# Tuning a minibinder against a single-stranded DNA-binding protein

The surface this binder covered was a stretch of beta strands and neighbouring loops on a single-stranded DNA-binding protein from an unclassified Frigoribacterium. It mixed small and nonpolar residues with charges of both signs. The binder was a helical miniprotein of 88 residues.

Target: MGHIIREGAVTACGRVVLDDPAYVSVEVTCGDDEFGEPPRGSTVYRVGITGRAAVVVAELWRPEAPVLLLFAGRYVVRHEPTDGRIHHEVEADYVGLLFDDRRLERIGGGRSPE

Starting binder: SKEEIKEEMAREVERLVNRAMERLKREGRLSPDEERFLKRRVEEVKRAVRESLKKARRAIGQLLLDAKDDELADELDKLFREYREKLR

Here is the predicted structure of the unmutated complex.
């Protein structure tokens, strides 16, 4: 399989495995509706994050406040026999937090003093 | 031997997840589909443990995302640390 670079919202976050290095598995929902075109759909990637980034993402993530994540890494497509669906898995080499003013204000509504 | 320790670890992961699933079933919080999915993840962890602790860590992380149960997560975290020490 090849390498992939995508960005999306972390829509589910597992419990961190506290090890050296740390590890967390997350689901990142990536849409293709940039430029206002109707999306064909969204794709959920199961992304493995290793190292301090795993702890940071897990600490920031809340169900009501998804983290925006850029990820890059080795991409594997797997067939899951229990649900018959194709699963998109990425072992990330790099992750980055993305900030969008609209997303940063979505939950707080501008209430934060800062 | 290390092979015996890895097999013991695989059995312990399965035991912990089965116990959690029984608890969740008693509480009405586990569907048959969810049970089948978790059993599949347990088999993935068992396979990963036999290969390496690095793969076990990743497989446990995926299991924790699917299970979403804090008690199980605490138990698996303790188990992983214990067996990492045994395997050096």
């Amino acid at each position: 399989m090849g390498h992939i670079i995508r960005e999306g919202a972390v829509t589910a976050c597992g419990r961190v495995v506290l090890d050296d290095p740390a590890y967390v598995s997350v689901e990142v929902t990536c849409g293709d509706d940039e430029f206002g075109e109707p999306p064909r759909g969204s794709t959920v990637y199961r992304v493995g994050i290793t190292g301090r980034a795993a702890v940071v993402v897990a600490e920031l993530w809340r169900p009501e406040a998804p983290v925006l994540l850029l990820f890059a890494g080795r991409y594997v497509v797997r067939h899951e026999p229990t649900d018959g669906r194709i699963h998109h898995e990425v072992e990330a080499d790099y992750v980055g937090l993305l900030f969008d003013d609209r997303r940063l204000e979505r939950i707080g509504g501008g209430r934060s003093p800062e | 031997s290390k092979e015996e320790i890895k097999e013991e670890m695989a059995r312990e992961v399965e035991r912990l997840v089965n116990r959690a699933m029984e608890r969740l079933k008693r509480e009405g919080r586990l569907s048959p589909d969810e049970e089948r999915f978790l059993k599949r993840r347990v088999e993935e962890v068992k396979r990963a443990v036999r290969e390496s602790l690095k793969k076990a860590r990743r497989a446990i992380g995926q299991l924790l995302l699917d299970a979403k149960d804090d008690e199980l997560a605490d138990e698996l975290d303790k188990l992983f640390r214990e067996y990492r020490e045994k395997l050096r």

Every structure and binding outcome here was computed, and none was measured. Each mutant was built on the best design so far, called the baseline, and compared with it.

## 1. L65F

Binder L65, in helix 3, rested against target A12, C13, G14, S25, V26 and R46. Bearing L65F, the binder was predicted to bind less strongly. The ring kept those contacts and reached target E27, but binder R57 lost its packing on V17 and D19. The patch may have fitted leucine's shape better.

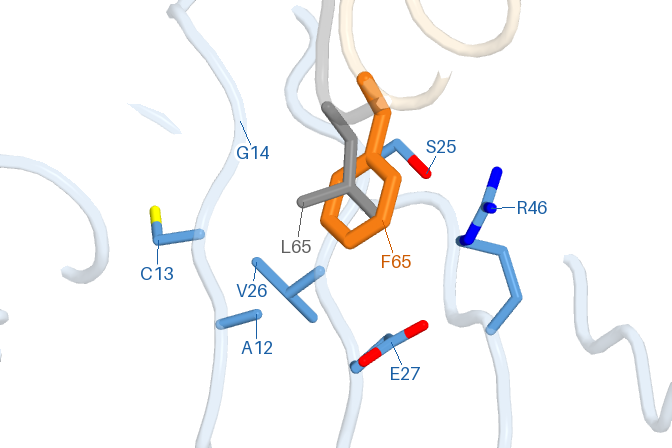
L65F beside target A12–G14, S25–E27 and R46, with the old side chain gray, the new one orange and target residues blue. The close-ups each come from a single predicted structure, whose polar contacts are dashed; the text counts only contacts that most of the models share.

## 2. L65Q and F80N

L65Q altered the same leucine, while F80N replaced a helix 4 ring lying against target V17 and D19. Together they likely made a far looser binder, and no reliable bound structure emerged. Both swapped nonpolar packing for a polar amide, so either could have been responsible.

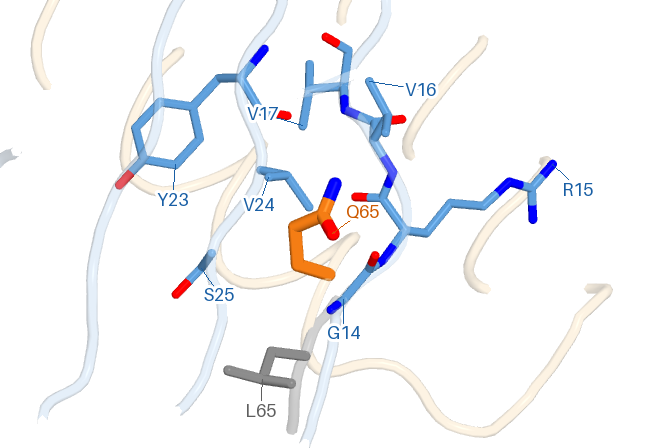
L65Q overlaid on the baseline's pose, near target G14–V17 and Y23–S25.

## 3. R57K

Binder R57, in helix 3, touched target V17, P21 and Y23 and formed a salt bridge with D19. With R57K in place, the binder outperformed the baseline in the prediction. Lysine kept the bridge and the packing on V17 and Y23, and hydrogen-bonded to the P21 backbone. Its slimmer tip may have suited this loop better. R57K joined the baseline.

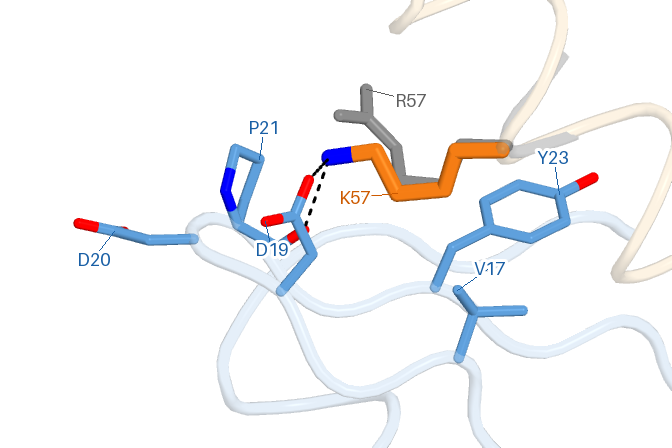
R57K with target V17, D19–P21 and Y23.

## 4. D66G

Binder D66, in helix 3, paired with the positive charge of target R46. With D66G, predicted affinity fell sharply, and the binder found no convincing placement. Losing the salt bridge was a likely cause, though glycine also tends to destabilize helices.

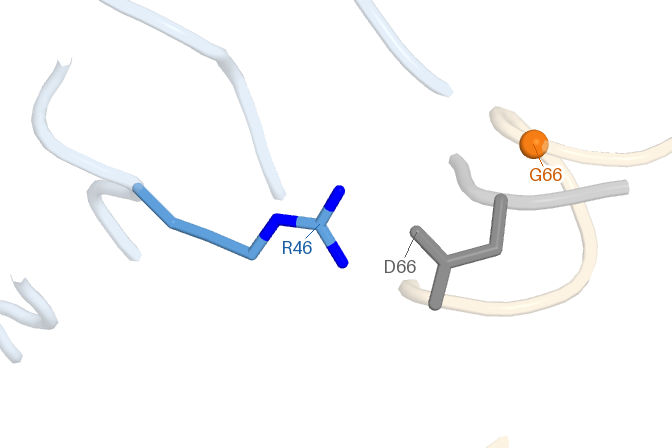
D66G overlaid on the baseline's pose, near target R46.

## 5. K57E

K57E reversed the charge of the binder lysine that bridged to target D19. The complex was predicted to be much less stable, with no dependable binding geometry. Glutamate presumably turned an attraction to this acidic loop into repulsion.

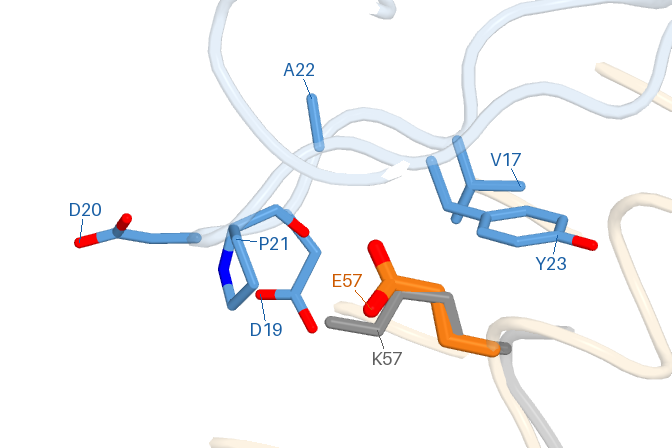
K57E with target V17 and D19–Y23.

## 6. L65Y and R84L

L65Y put a bulky, polar-tipped ring on the patch around target G14. R84L removed a helix 4 arginine that bridged to target D19 and hydrogen-bonded to the L18 backbone. The pair produced far looser predicted binding, and the binder's position was uncertain. Poor fit at 65, lost charge at 84, or both could explain it.

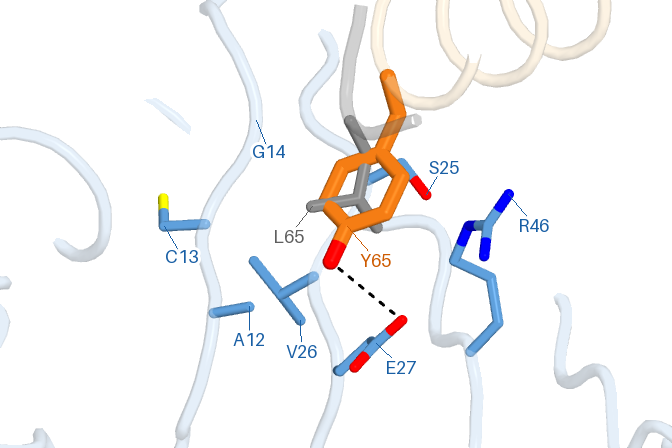
L65Y with target A12–G14, S25–E27 and R46.

## 7. R58F

Binder R58, in helix 3, leaned on target Y23 and sat near the like charge of R74. Bearing R58F, the binder was predicted to bind much less strongly, and no trustworthy complex emerged. Any relief from repulsion was apparently outweighed, perhaps because a rigid ring could not settle where the flexible arginine had.

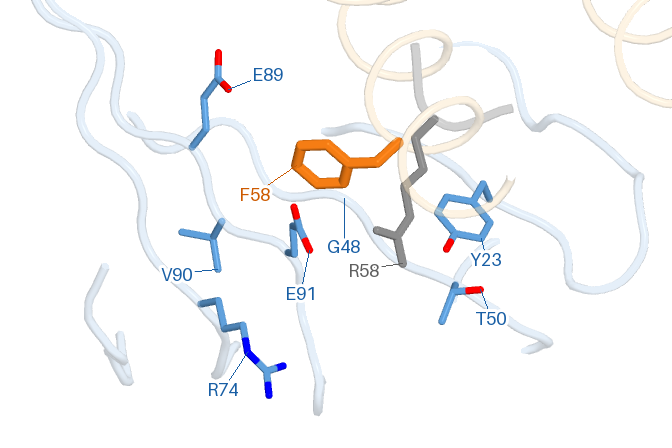
R58F near target Y23, R74 and E89–E91.

## 8. Q62I

Binder Q62, in helix 3, touched target R46 and hydrogen-bonded to it. Q62I likely made the binder looser than the baseline. Isoleucine still touched R46 but could not form that bond, and binder D66 lost its salt bridge to R46 as well. Disturbing the arginine's polar partners may have been the cost.

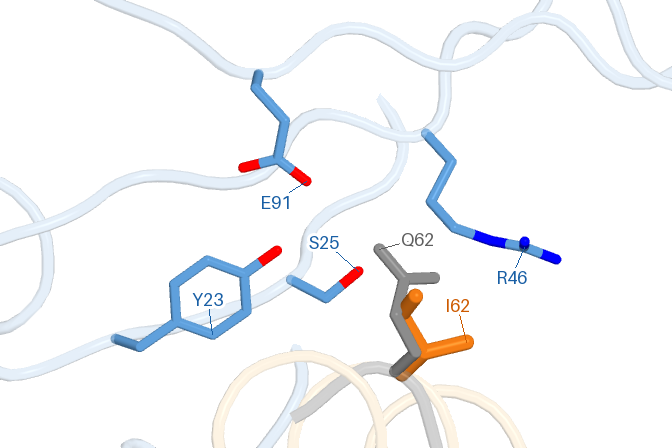
Q62I with target Y23, S25, R46 and E91.

## 9. R40A and K57Y

Binder R40, in helix 2, formed a salt bridge with target E80, while K57 paired with target D19. With R40A and K57Y in place, the modelled binder badly underperformed the baseline and had no clear bound position. The effects could not be separated, although losing the charge at 57 would fit the K57E result.

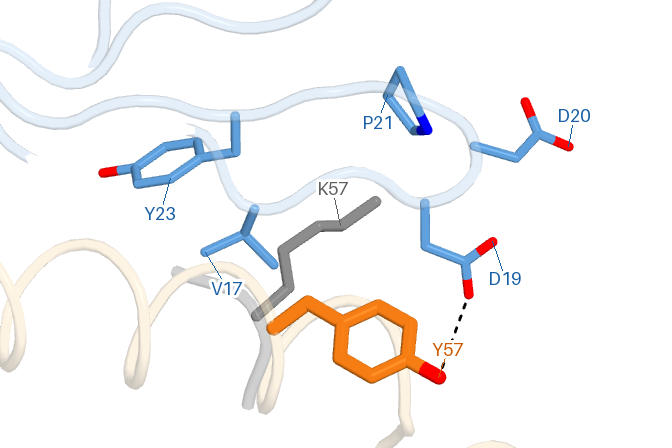
K57Y with target V17, D19–P21 and Y23.

## 10. L65F and D66W

These changes put aromatic rings in place of the binder leucine over target G14 and the aspartate paired with target R46. Predicted affinity fell steeply. F65 again reached E27, while W66 lay against R46 without a salt bridge. L65F alone had cost less on an earlier baseline, suggesting that W66 added to the damage.

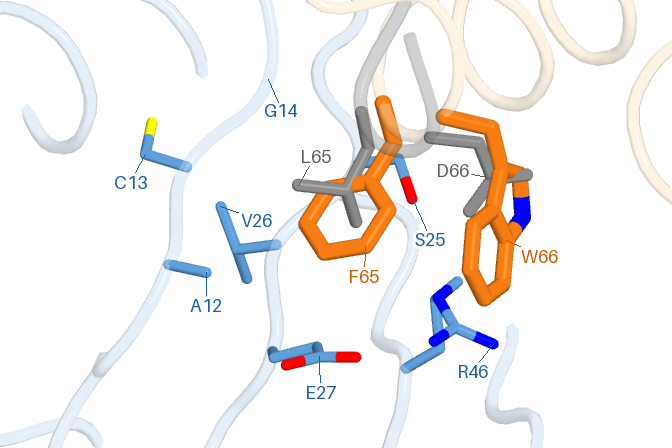
L65F and D66W with target A12–G14, S25–E27 and R46.

## 11. R40K

R40K shortened the binder side chain that touched and bridged to target E80. The complex was predicted to be about as stable as before. Lysine preserved both interactions, so arginine seemed to offer nothing special here. The baseline kept R40.

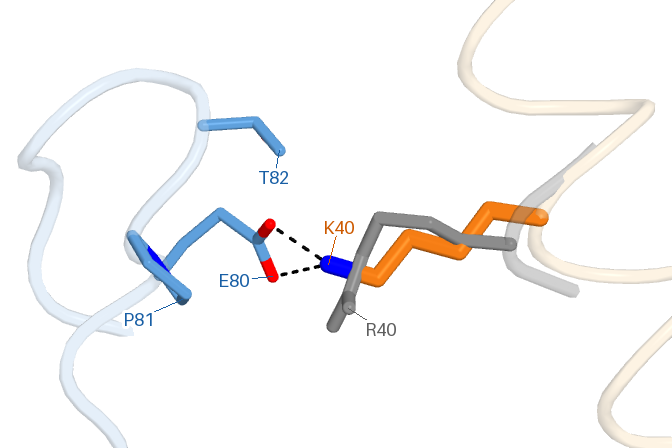
R40K with target E80, P81 and T82.

## 12. E44R and R84K

Binder E44, in helix 2, had no lasting target contact, while R84 engaged target D19 and the L18 backbone. Compared with the baseline, E44R and R84K produced tighter predicted binding. R44 bridged to target E89, though it also approached the positive R78. K84 kept the D19 bridge and gave up the backbone bond. Neither change could be credited alone, and both were carried forward.

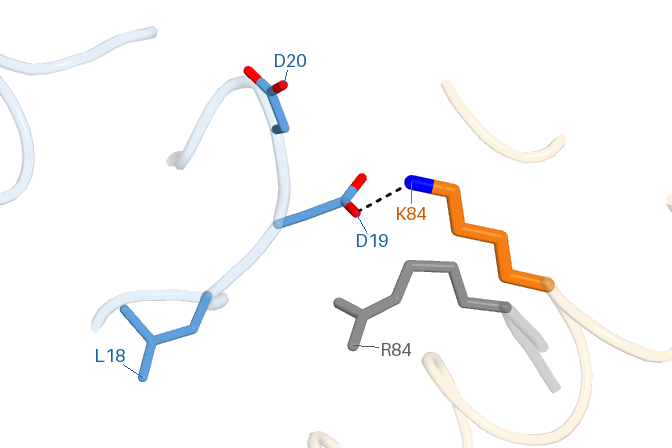
R84K with target L18, D19 and D20.

## 13. Q62R

In this baseline, binder Q62 only grazed target Y23, S25, R46 and E91. Bearing Q62R, the binder was predicted to bind less strongly. It gained a salt bridge to E91 and a backbone hydrogen bond with R46, so the contacts did not explain the decline.

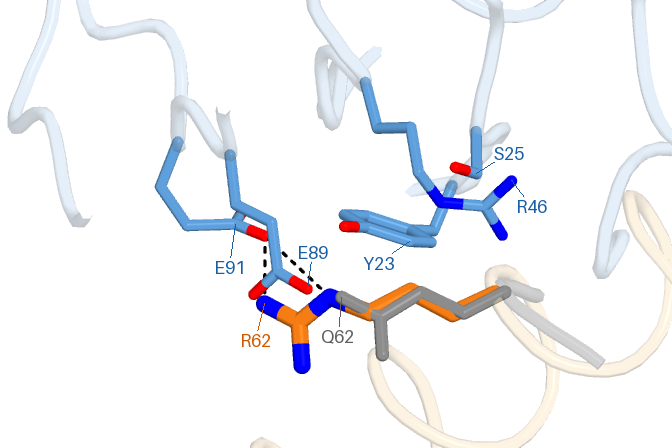
Q62R with target Y23, S25, R46, E89 and E91.

## 14. D77N

Binder D77, in helix 4, hydrogen-bonded to the backbone of target L18. D77N likely made the binder tighter. Asparagine bonded to the backbones of both V16 and L18 and nestled against V17 and L18. An amide can donate as well as accept hydrogen bonds, which probably suited this exposed backbone. N77 entered the baseline.

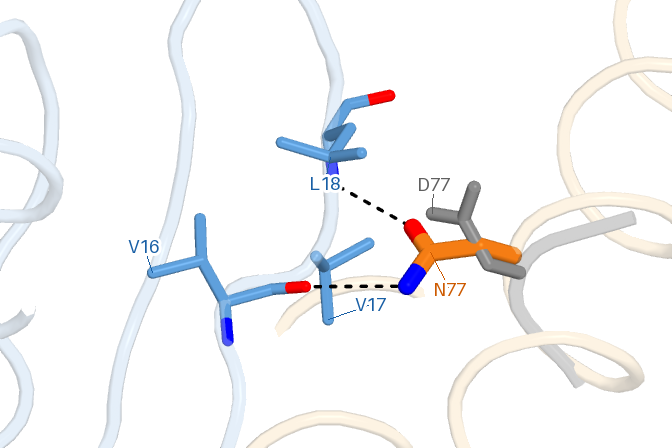
D77N with target V16, V17 and L18.

## 15. A73N

Binder A73, in helix 4, sat against target R15. With A73N in place, the binder was predicted to underperform the baseline. Asparagine touched the same residue and added no new bond. Its extra bulk, or its weaker preference for helices, may have counted against it.

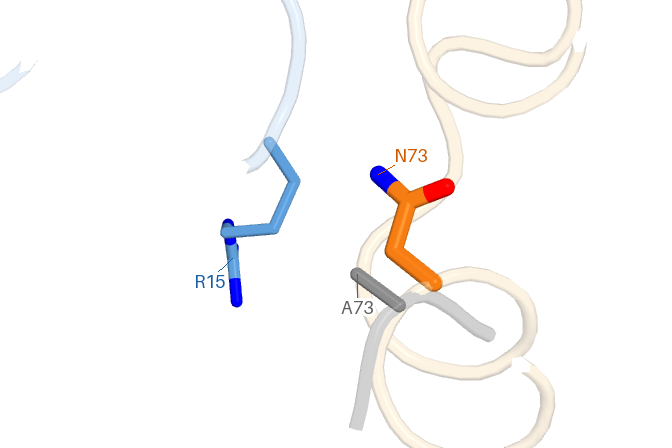
A73N beside target R15.

## 16. L65M and N77E

L65M altered the binder leucine over target G14, and N77E replaced the amide gripping the target's V16–L18 backbone. Predicted affinity dropped a long way. M65 kept leucine's contacts and added E27. E77 bridged to R15 but lost the backbone bonds and packing, a plausible cause, although methionine may have shared the blame.

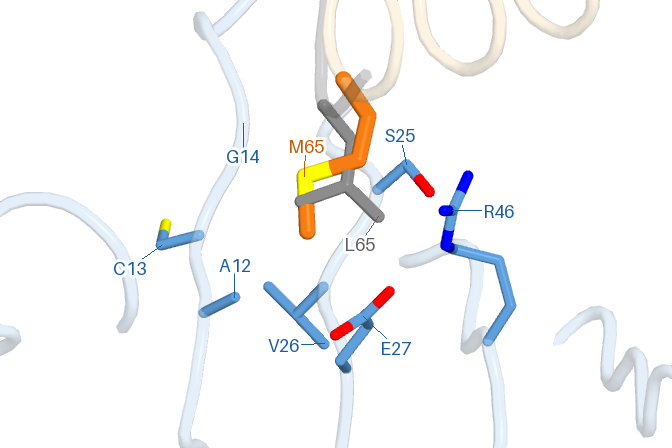
L65M with target A12–G14, S25–E27 and R46.

## 17. D66N

D66N removed the charge from the binder's partner for target R46 while nearly preserving its shape. The modelled complex was far less stable. N66 held no persistent contact, and binder R44 now lay near the like-charged R46. This pointed to the negative charge itself as what mattered at 66.

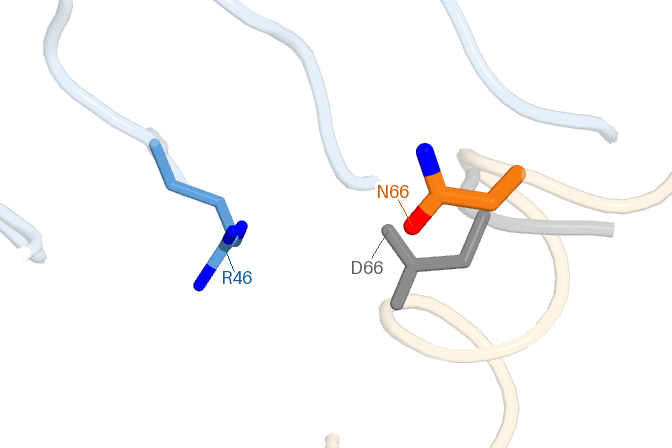
D66N beside target R46.

## 18. R44Q

Binder R44 bridged to target E89 and sat close to R78. R44Q produced roughly equivalent predicted binding, although glutamine made no stable contact. Attraction and repulsion may have been cancelling out, so the gain in mutant 12 might have come from removing glutamate or from K84. The baseline kept R44.

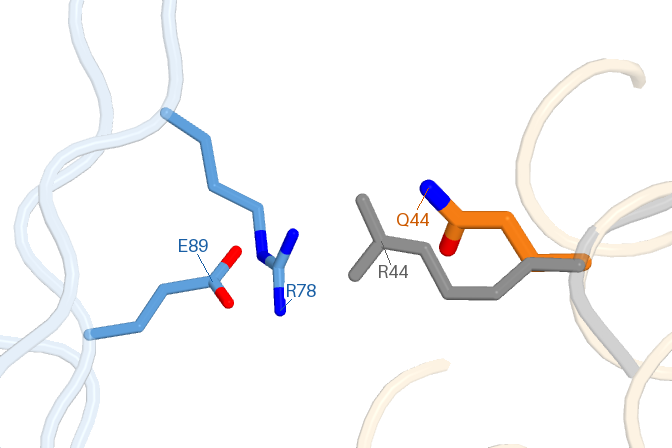
R44Q near target R78 and E89.

## 19. R40E

Binder R40 bridged to target E80 and touched P81 and T82. Bearing R40E, the binder was predicted to bind with about the same strength. Glutamate retained only the T82 contact, suggesting that the E80 bridge contributed little. The baseline was unchanged.

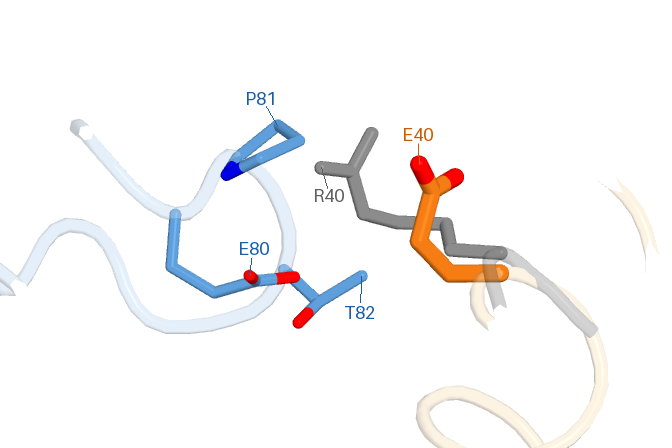
R40E with target E80, P81 and T82.

## What this target wants

The best design was mutant 14, which carried E44R, R57K, D77N and R84K and was predicted to bind far better than the start.

Final binder: SKEEIKEEMAREVERLVNRAMERLKREGRLSPDEERFLKRRVERVKRAVRESLKKAKRAIGQLLLDAKDDELADELNKLFREYKEKLR

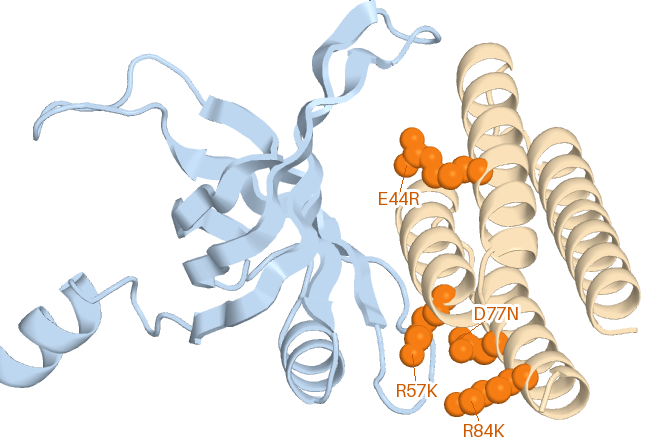
The final complex, with the target pale blue, the binder pale orange and side chains that differ from the start as orange spheres.

The predictions favored an interface carried by binder helices 3 and 4. They called for a negative charge at 66 facing target R46, and a positive one at 57, preferably lysine, facing target D19. Leucine at 65 suited the patch around target G14 and V26, and asparagine at 77 suited the target's V16–L18 backbone. The best design also placed binder F80 and K84 against D19, though neither was tested alone.

The predictions also favored keeping binder R58 against target Y23, glutamine at 62 and a small alanine at 73. Positions 40 and 44 in helix 2 were more forgiving, and their salt bridges appeared dispensable.

The changes to avoid were removing the charge at 66, reversing it at 57, and putting phenylalanine at 58 or 65. Every mutant that replaced L65 was predicted to bind more weakly, though most carried a second change. Added contacts were no guarantee of better predicted binding, as L65F and Q62R showed.